# Design review: a nanobody against an ArsR/SmtB family metalloregulator

Target, an ArsR/SmtB family transcription factor from Gammaproteobacteria: MDQINFFKCLADETRFNIMMLVVINNEQCVCDLTEKLALSQPKISRHLALLRTSGMLQDRRQGQWVYYSLNPNLPAWCLEILSTLKNANIQSQNESIFAQINSYCE

Starting nanobody (VHH, 124 residues): QVQLQESGGGLVQTGGSLRLSCKASGRLLSGDLLAWSRQAPGKQREFVASILWGDGFTYYSGSVKGRFTVSRDNAKETVYLQMNDLKPEDSAVYYCAAIQDFYRSGYWDDIDYWGRGTQVTVSS

Predicted structure:
């Protein structure tokens, strides 16, 4: 994986969110991605094809469903960056989410 | 439906330790975020610590980092909070909380489930 190509893959809002969903959930089917991202299946499928061809994702079939997960051949530095982005997103949201919801439960 | 049940609260002296447990009544999935929050009288509820169920990665507020440890037992659908070096300002009702499948298009969902809470009191 070339470093510039790795960041070019992530430099799109849709592909970034696909990658975060896959990292957080270990795998995602196309139907889950269309629902969670509120985008059309043709748009999601185009981005998934780019991510698979670039070596970011792999696919597997189970019946009529296609599932996407991280490519097992990704270098350690790619996995560390993806993990850092996931953890930074979760850390930044924790204090906001858990603090505000208390006022609604009363 | 997931119900959360906290236990392990009580009275402890400054510098002491307690371990809280939160048992979930339903299945937890890899994309679920489990958390501890706390509320002292007259204060807003605040984040303490959380864990991503799938990979077990942990997150802490600055006020507890280094003193508290969150962990999980996958087989028991249980999250723990080990609280060490307790201080009077840690006195609060501690709540377990869950957000199921929390990541959506960069948008974070609301808390799906709250436990009833367990009281922790740290005496001087």
């Amino acid at each position: 994986m070339d470093q510039i190509n790795f960041f070019k893959c992530l430099a799109d809002e849709t592909r970034f969110n696909i990658m975060m969903l896959v990292v957080i959930n270990n795998e995602q089917c196309v139907c889950d991605l269309t629902e969670k991202l509120a985008l059309s299946q043709p748009k999601i499928s185009r981005h998934l094809a780019l991510l698979r061809t670039s070596g970011m994702l792999q696919d597997r079939r189970q019946g009529q469903w296609v599932y996407y997960s991280l490519n097992p051949n990704l270098p350690a530095w790619c996995l560390e960056i993806l993990s850092t982005l996931k953890n930074a997103n979760i850390q930044s949201q924790n204090e906001s989410i858990f603090a505000q919801i208390n006022s609604y439960c009363e | 439906q997931v119900q959360l049940q906290e236990s392990g609260g009580g009275l402890v002296q400054t510098g002491g330790s307690l371990r809280l447990s939160c048992k979930a009544s339903g299945r937890l999935l890899s994309g679920d975020l489990l958390a501890w929050s706390r509320q002292a009288p007259g204060k807003q509820r605040e984040f303490v610590a959380s864990i991503l169920w799938g990979d077990g990665f942990t997150y802490y507020s600055g006020s507890v980092k280094g003193r508290f440890t969150v962990s999980r037992d996958n087989a028991k659908e249980t999250v723990y909070l080990q609280m060490n070096d307790l201080k009077p300002e840690d006195s609060a009702v501690y709540y377990c909380a869950a957000i199921q499948d929390f990541y959506r298009s960069g948008y974070w969902d609301d808390i799906d489930y709250w436990g009833r809470g367990t009281q922790v009191t740290v005496s001087s």

## The site

The site is mostly helical and draws on two stretches of the target. The N-terminal one includes Asn17, Met20, Leu21, Ile24, Asn25, Lys36 and Leu37. The C-terminal one runs from Lys86 to Asn102, with hydrophobic Ile90, Ile97 and Phe98 set among polar residues.

Structures and effects alike come from computation, not from experiment. Numbering is sequential along each chain and follows no antibody scheme. Each candidate is compared with the template, the best design so far, and all mutations are in the binder.

## CDR1 and CDR2 beside target Asn25, Lys86 and Asn87

For S30K, the predicted result is a gain in binding over the starting design. Binder Ser30 hydrogen-bonds to the backbone of target Asn25, whereas Lys30 only grazes that area. The neighbouring binder Gly31 picks up a backbone hydrogen bond to Asn25, so the benefit may come from how the loop settles. This candidate becomes the template.

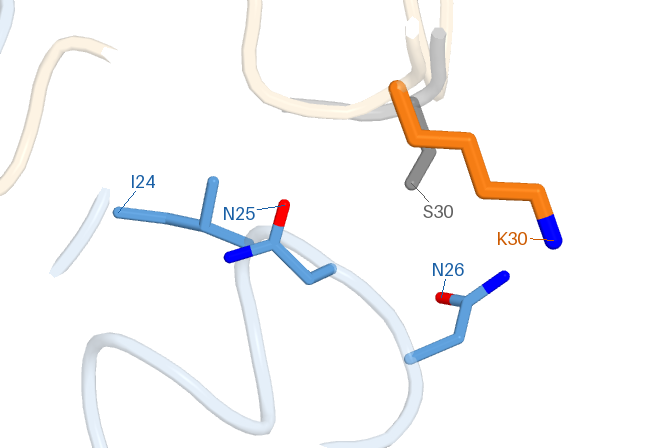
S30K beside target Ile24, Asn25 and Asn26, with the old side chain gray, the new one orange and target residues blue. These views use one predicted model apiece and draw its polar contacts as dashes; some don't hold up in repeat predictions, and the text doesn't count them.

When Y59F is introduced, predicted binding is greatly weakened. Binder Tyr59 hydrogen-bonds to target Asn87 and rests against Asn87, Ile90 and Gln91. Phenylalanine lacks the hydroxyl for that bond, but the candidate cannot be placed reliably on the target, so the cause is uncertain.

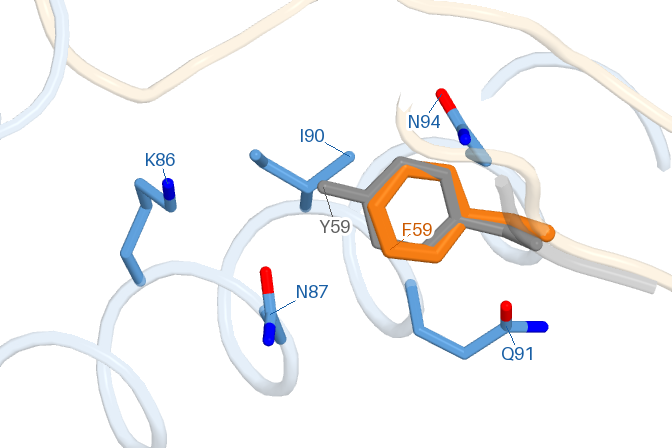
Y59F with target Asn87, Ile90 and Gln91.

Think of L52K as a large downgrade to modelled binding. Binder Leu52 lightly brushes target Ile24, Lys86 and Ile90, and the lysine version finds no dependable binding mode. A positive charge is plausibly unwelcome between hydrophobic residues and another lysine.

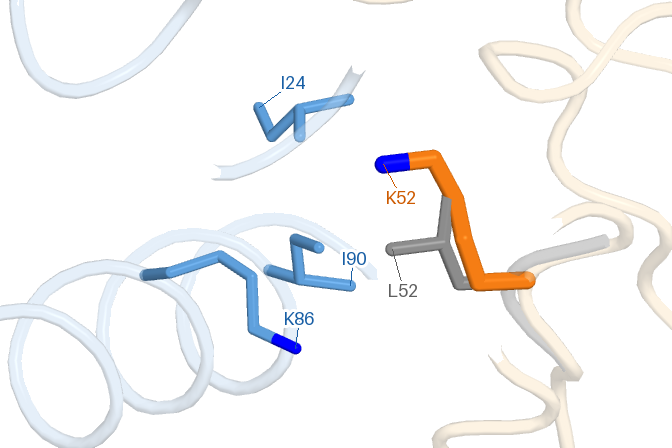
L52K laid onto the template's pose, with target Ile24, Lys86 and Ile90.

## CDR3 on the N-terminal stretch

The Y103T candidate's affinity is estimated to be far lower than the template's. Binder Tyr103 hydrogen-bonds to target Asn17 and lies across Asn17, Met20, Leu21 and Ile24. Threonine reaches only Leu21 and is probably too short to cover this largely hydrophobic patch.

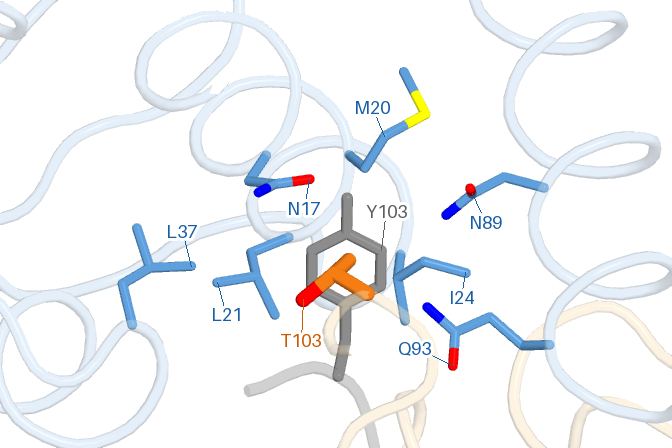
Y103T with target Asn17, Met20, Leu21 and Ile24.

Candidate L52N+D101S+Y103L+G106S is predicted to be affinity-lowering. Binder Ser101 gives up the salt bridge to target Lys36. Binder Leu103 keeps target Leu21 and gains Lys36 and a backbone hydrogen bond to Gln93, but leaves Asn17, Met20 and Ile24. Binder Asn52 and Ser106 make little or no contact. The pose also shifts, and no single mutation can be blamed.

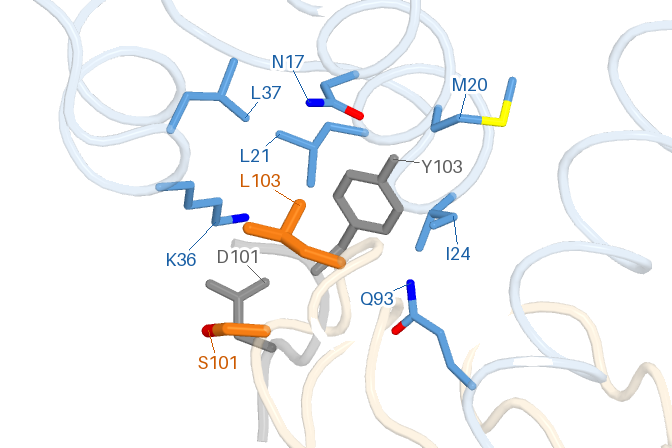
Y103L and D101S with target Asn17, Leu21, Lys36 and Gln93.

## Around target Lys86 and Asn25

Carrying D55Y, the binder is expected to bind far worse than the template. Binder Asp55 forms a salt bridge with target Lys86, which a neutral ring cannot replace. That is a likely cause, although the candidate yields no trustworthy pose to inspect.

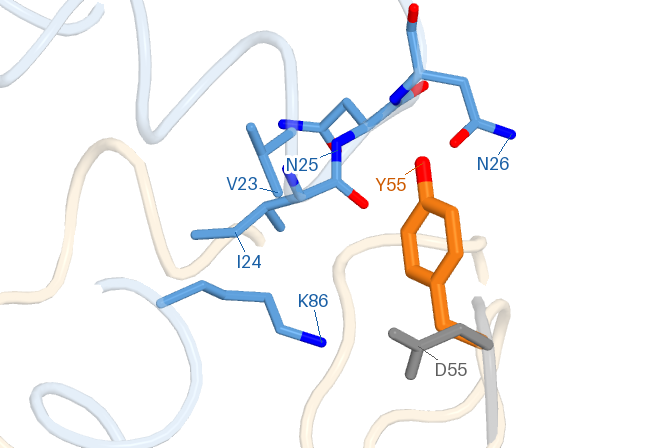
D55Y laid onto the template's pose, with target Ile24, Asn25 and Lys86.

For G31S, computed binding shows a loss relative to the template. The backbone hydrogen bond from binder Gly31 to target Asn25 disappears, and binder Trp108 loses target Gln93. Glycine may permit a loop shape that serine disfavors.

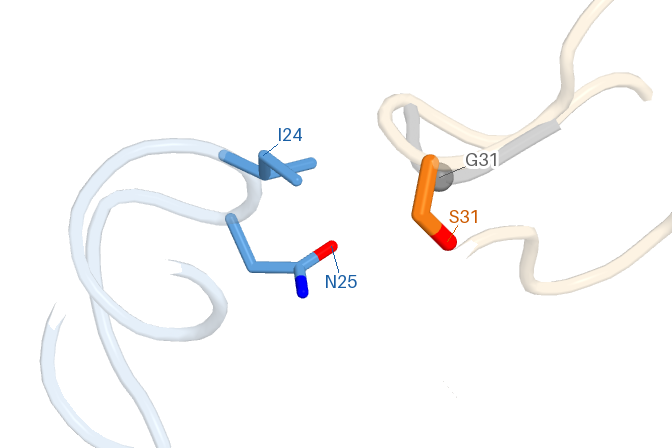
G31S with target Ile24 and Asn25.

## CDR2 and CDR3 along the C-terminal stretch

When Y59F+Y107S+D109G+I111V is introduced, predicted binding improves. Binder Phe59 still lies against target Asn87, Ile90 and Gln91, though the hydrogen bond to Asn87 goes, as does the one from the binder's Tyr60 backbone to Gln91. Binder Val111 keeps target Ile97 and Phe98, while binder Gly109 skims Ile97 and Ser107 has no lasting contact.

Since Y59F alone is harmful, the three CDR3 mutations together appear to outweigh it. Their contacts do not explain how. All four mutations enter the template.

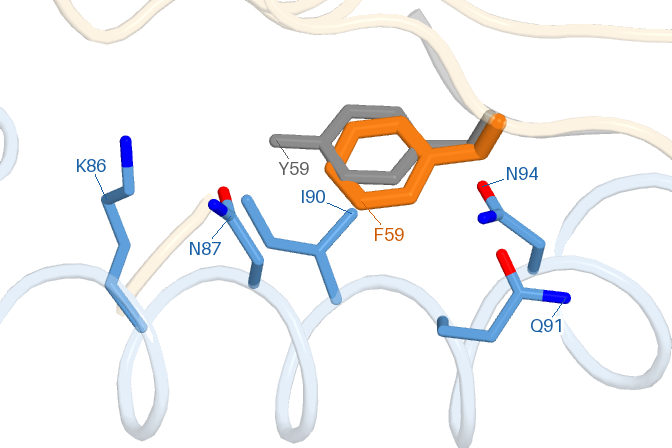
Y59F with target Lys86, Asn87, Ile90, Gln91 and Asn94.

Think of L29S+K30S+F59Y+Y103S as a large predicted downgrade. Binder Ser30 and Tyr59 recover their original hydrogen bonds, and position 29 stays off the target. Binder Ser103, however, only grazes target Leu21, and binder Trp108 loses target Asn89 and Ile90. Given Y103T, losing the ring at 103 is the likeliest cause, though it is not isolated here.

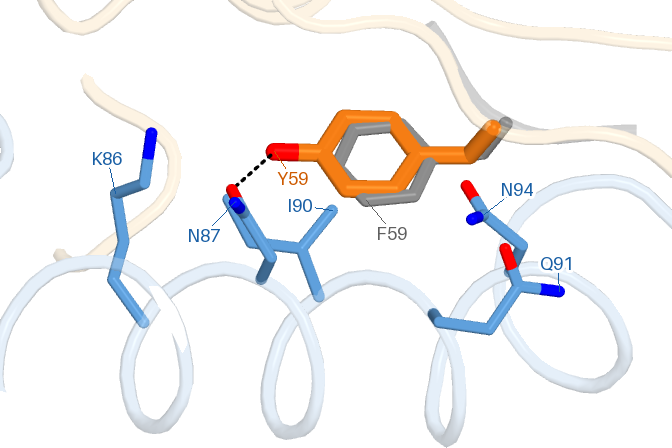
F59Y with target Asn87, Ile90 and Gln91.

The affinity of F57Y+F59M+I99V+V111L is estimated to be far below the template's. Before mutation, binder Phe57 and Phe59 meet the target around Asn87, and binder Ile99 and Val111 cover target Ile97 and Phe98. Each swap is fairly conservative, yet together they leave no reliable pose, and their effects cannot be separated.

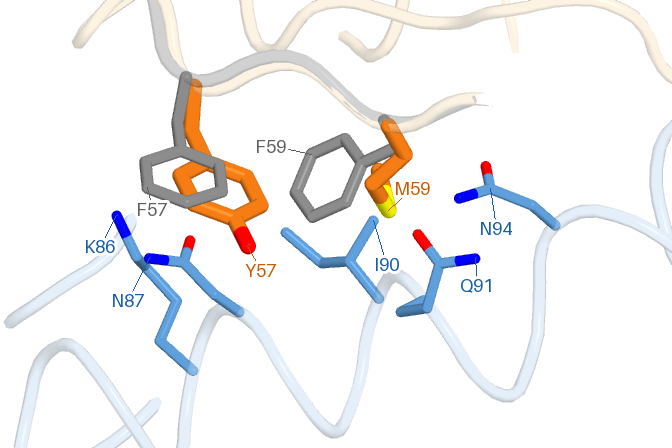
F59M and F57Y laid onto the template's pose, with target Asn87, Ile90 and Gln91.

Candidate F59Y is predicted to be affinity-enhancing. The ring keeps its packing, the hydrogen bond to target Asn87 returns, and the binder's Tyr60 backbone again bonds to target Gln91. Tyrosine thus beats phenylalanine with either version of CDR3, which suggests that the hydroxyl helps seat this strand. The reversion is carried forward.

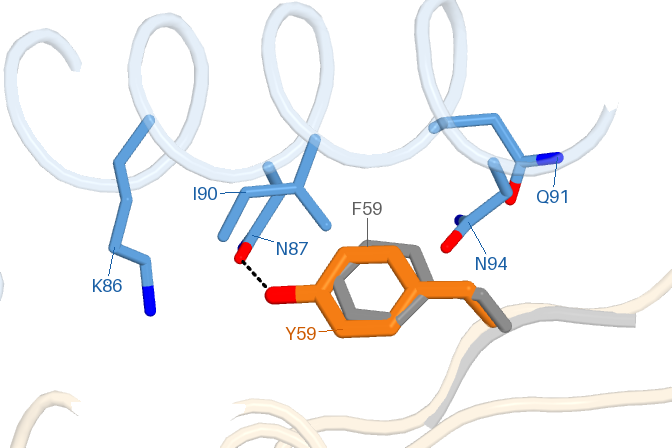
F59Y with target Lys86, Asn87, Ile90, Gln91 and Asn94.

Carrying K30S+L33I+I99A+D112E, the binder is modelled to bind far worse than the template. Binder Ser30 regains its bond to target Asn25, binder Ile33 and Ala99 keep their partners, including target Phe98, and binder Glu112 makes no stable contact. Binder Phe102 trades target Ile24 for Ile97. Looser filling around Phe98 is possible, but the contacts do not clearly account for so large a loss.

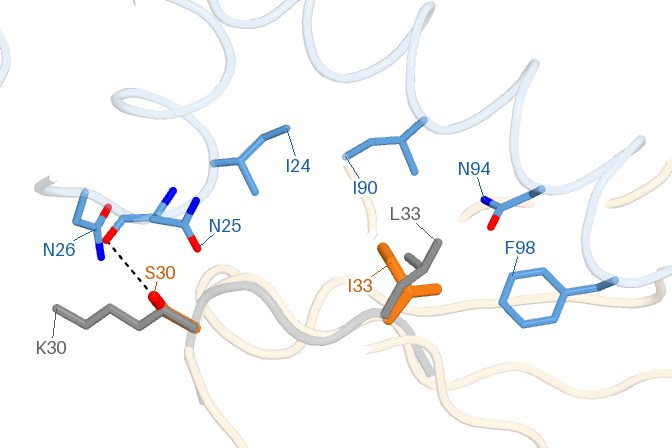
L33I and K30S with target Asn25, Ile90 and Phe98.

## CDR3 at target Lys36 and Leu37

For D101E, the predicted result is a loss of binding relative to the template. Both acids form the salt bridge with target Lys36, so the contacts offer no explanation. The longer, more flexible glutamate may cost more to hold in place.

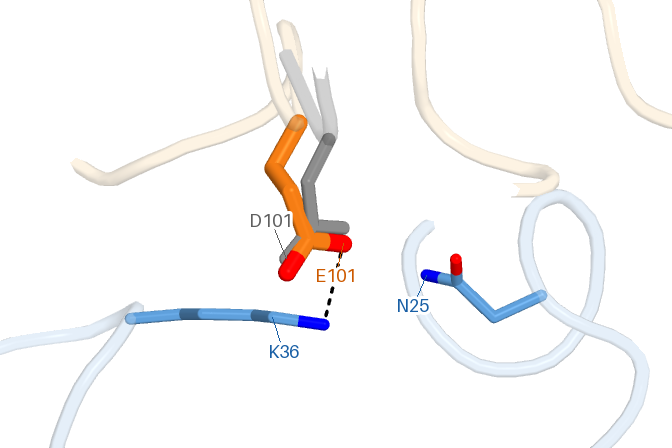
D101E with target Asn25 and Lys36.

When S105D is introduced, computed binding is weakened. Binder Ser105 hydrogen-bonds to the backbones of target Lys36 and Leu37. Aspartate still touches Leu37 but exchanges those bonds for a backbone bond to target Asn17. A small hydroxyl probably suits this spot because it can donate a hydrogen bond, which a carboxylate cannot.

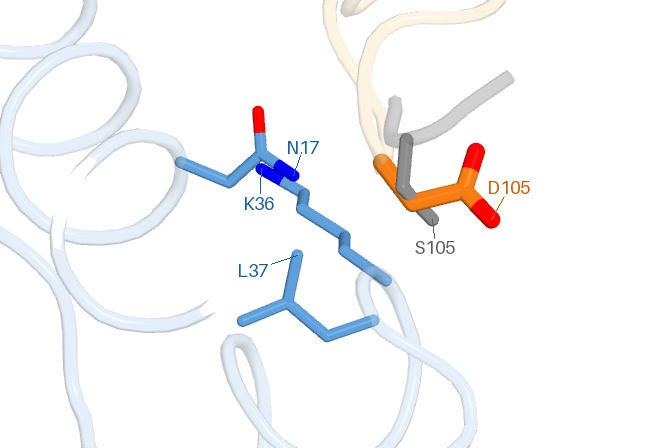
S105D with target Asn17, Lys36 and Leu37.

## The aromatic residues around target Ile90

Think of G31T+I99K+F102I+W108V as a large downgrade to expected binding. Binder Trp108 spans target Asn89, Ile90, Gln93 and Ile97, and valine holds none of them. Binder Ile102 keeps target Ile90 but loses Ile24, which binder Thr31 now meets. Binder Lys99 contacts target Ile97 instead of Phe98, and binder Tyr59 loses its hydrogen bond. Lost aromatic surface and a charge near hydrophobic residues may both contribute.

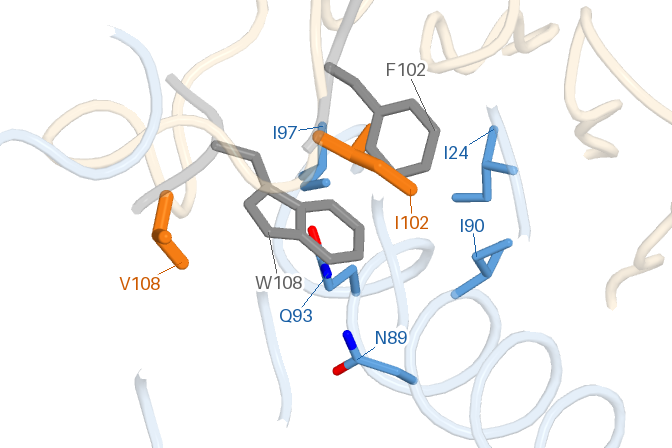
W108V and F102I with target Ile24, Asn89, Ile90, Gln93 and Ile97.

The Y59R candidate's affinity is estimated to be lower than the template's. Arginine leaves target Asn87 for a salt bridge with Glu95 and hydrogen bonds to the Ile90 and Gln93 backbones. Meanwhile binder Leu33 loses target Ile90 and Phe98, and binder Phe47 loses target Asn94. The new polar bonds, even with some added packing elsewhere, apparently do not repay these losses.

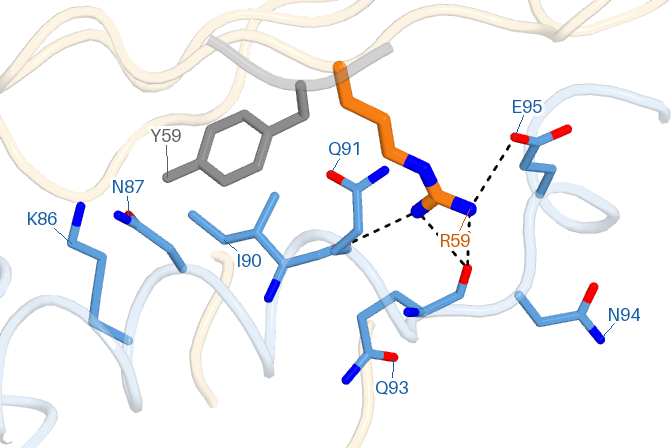
Y59R with target Asn87, Ile90, Gln93 and Glu95.

Candidate L33N+D55M+F102Y+R104A is predicted to be strongly affinity-lowering. It has no convincing pose, so only the template's contacts offer clues. Binder positions 33 and 102 become more polar beside target Ile90, and the acid that pairs with target Lys86 is removed. Any relief from taking binder Arg104 away from the like-charged target Lys36 seems insufficient.

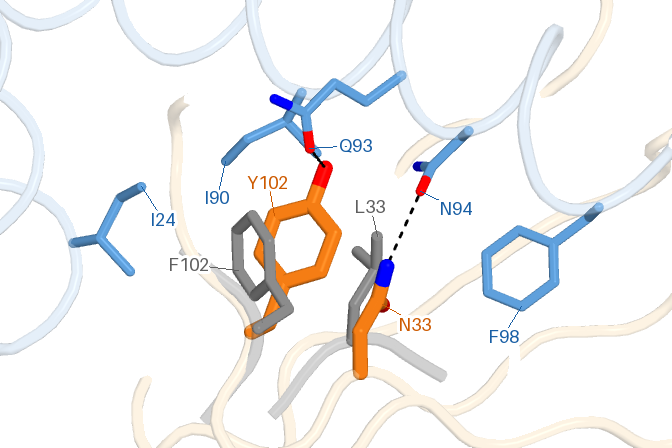
F102Y and L33N with target Ile24, Ile90 and Phe98.

Carrying F57L, the binder is expected to bind far worse than the template. Leucine still meets target Asn87, as phenylalanine does. Elsewhere, binder Ser105 loses its bond to target Leu37, and binder Trp108 loses target Asn89. The local contact does not explain the drop, but the ring may help orient the whole binder.

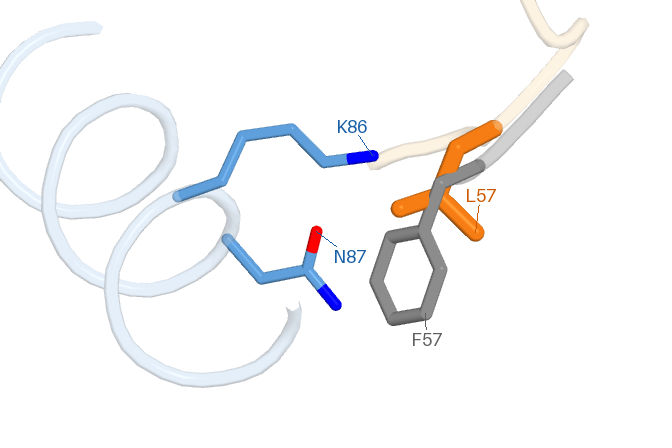
F57L with target Lys86 and Asn87.

## The whole interface

The best design is the template left by the single F59Y reversion. It differs from the starting nanobody by S30K+Y107S+D109G+I111V and is predicted to bind far better, with a confidently modelled interface.

Its sequence: QVQLQESGGGLVQTGGSLRLSCKASGRLLKGDLLAWSRQAPGKQREFVASILWGDGFTYYSGSVKGRFTVSRDNAKETVYLQMNDLKPEDSAVYYCAAIQDFYRSGSWGDVDYWGRGTQVTVSS

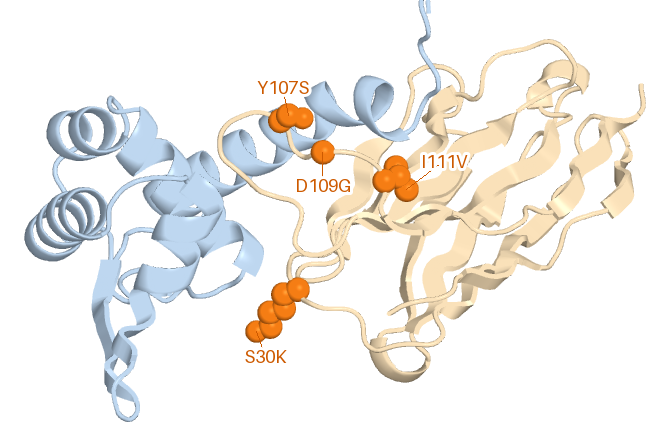
The final complex, with the target pale blue, the binder pale orange and side chains that differ from the start as orange spheres.

The predictions favor aromatic anchors on both stretches of the target. Binder Tyr103 covers the target patch from Asn17 to Ile24, while binder Phe57 and Tyr59 meet target Asn87, with the hydroxyl preferred at 59. Binder Leu33, Phe47, Ile99, Phe102, Trp108 and Val111 form a hydrophobic surface over target Ile90, Ile97 and Phe98, although none of these is tested alone.

Around that surface, they favor short polar side chains: binder Asp55 for target Lys86, binder Asp101 for target Lys36, and binder Ser105 for the adjacent target backbone. They also favor Lys30 followed by Gly31 in CDR1, and Ser107, Gly109 and Val111 as a group in CDR3.

They disfavor shrinking the aromatic anchors, placing positive charge at binder position 52 or 59, and replacing either salt-bridging aspartate, even with glutamate at 101. The net predicted gain comes from loop changes around anchors that stay intact.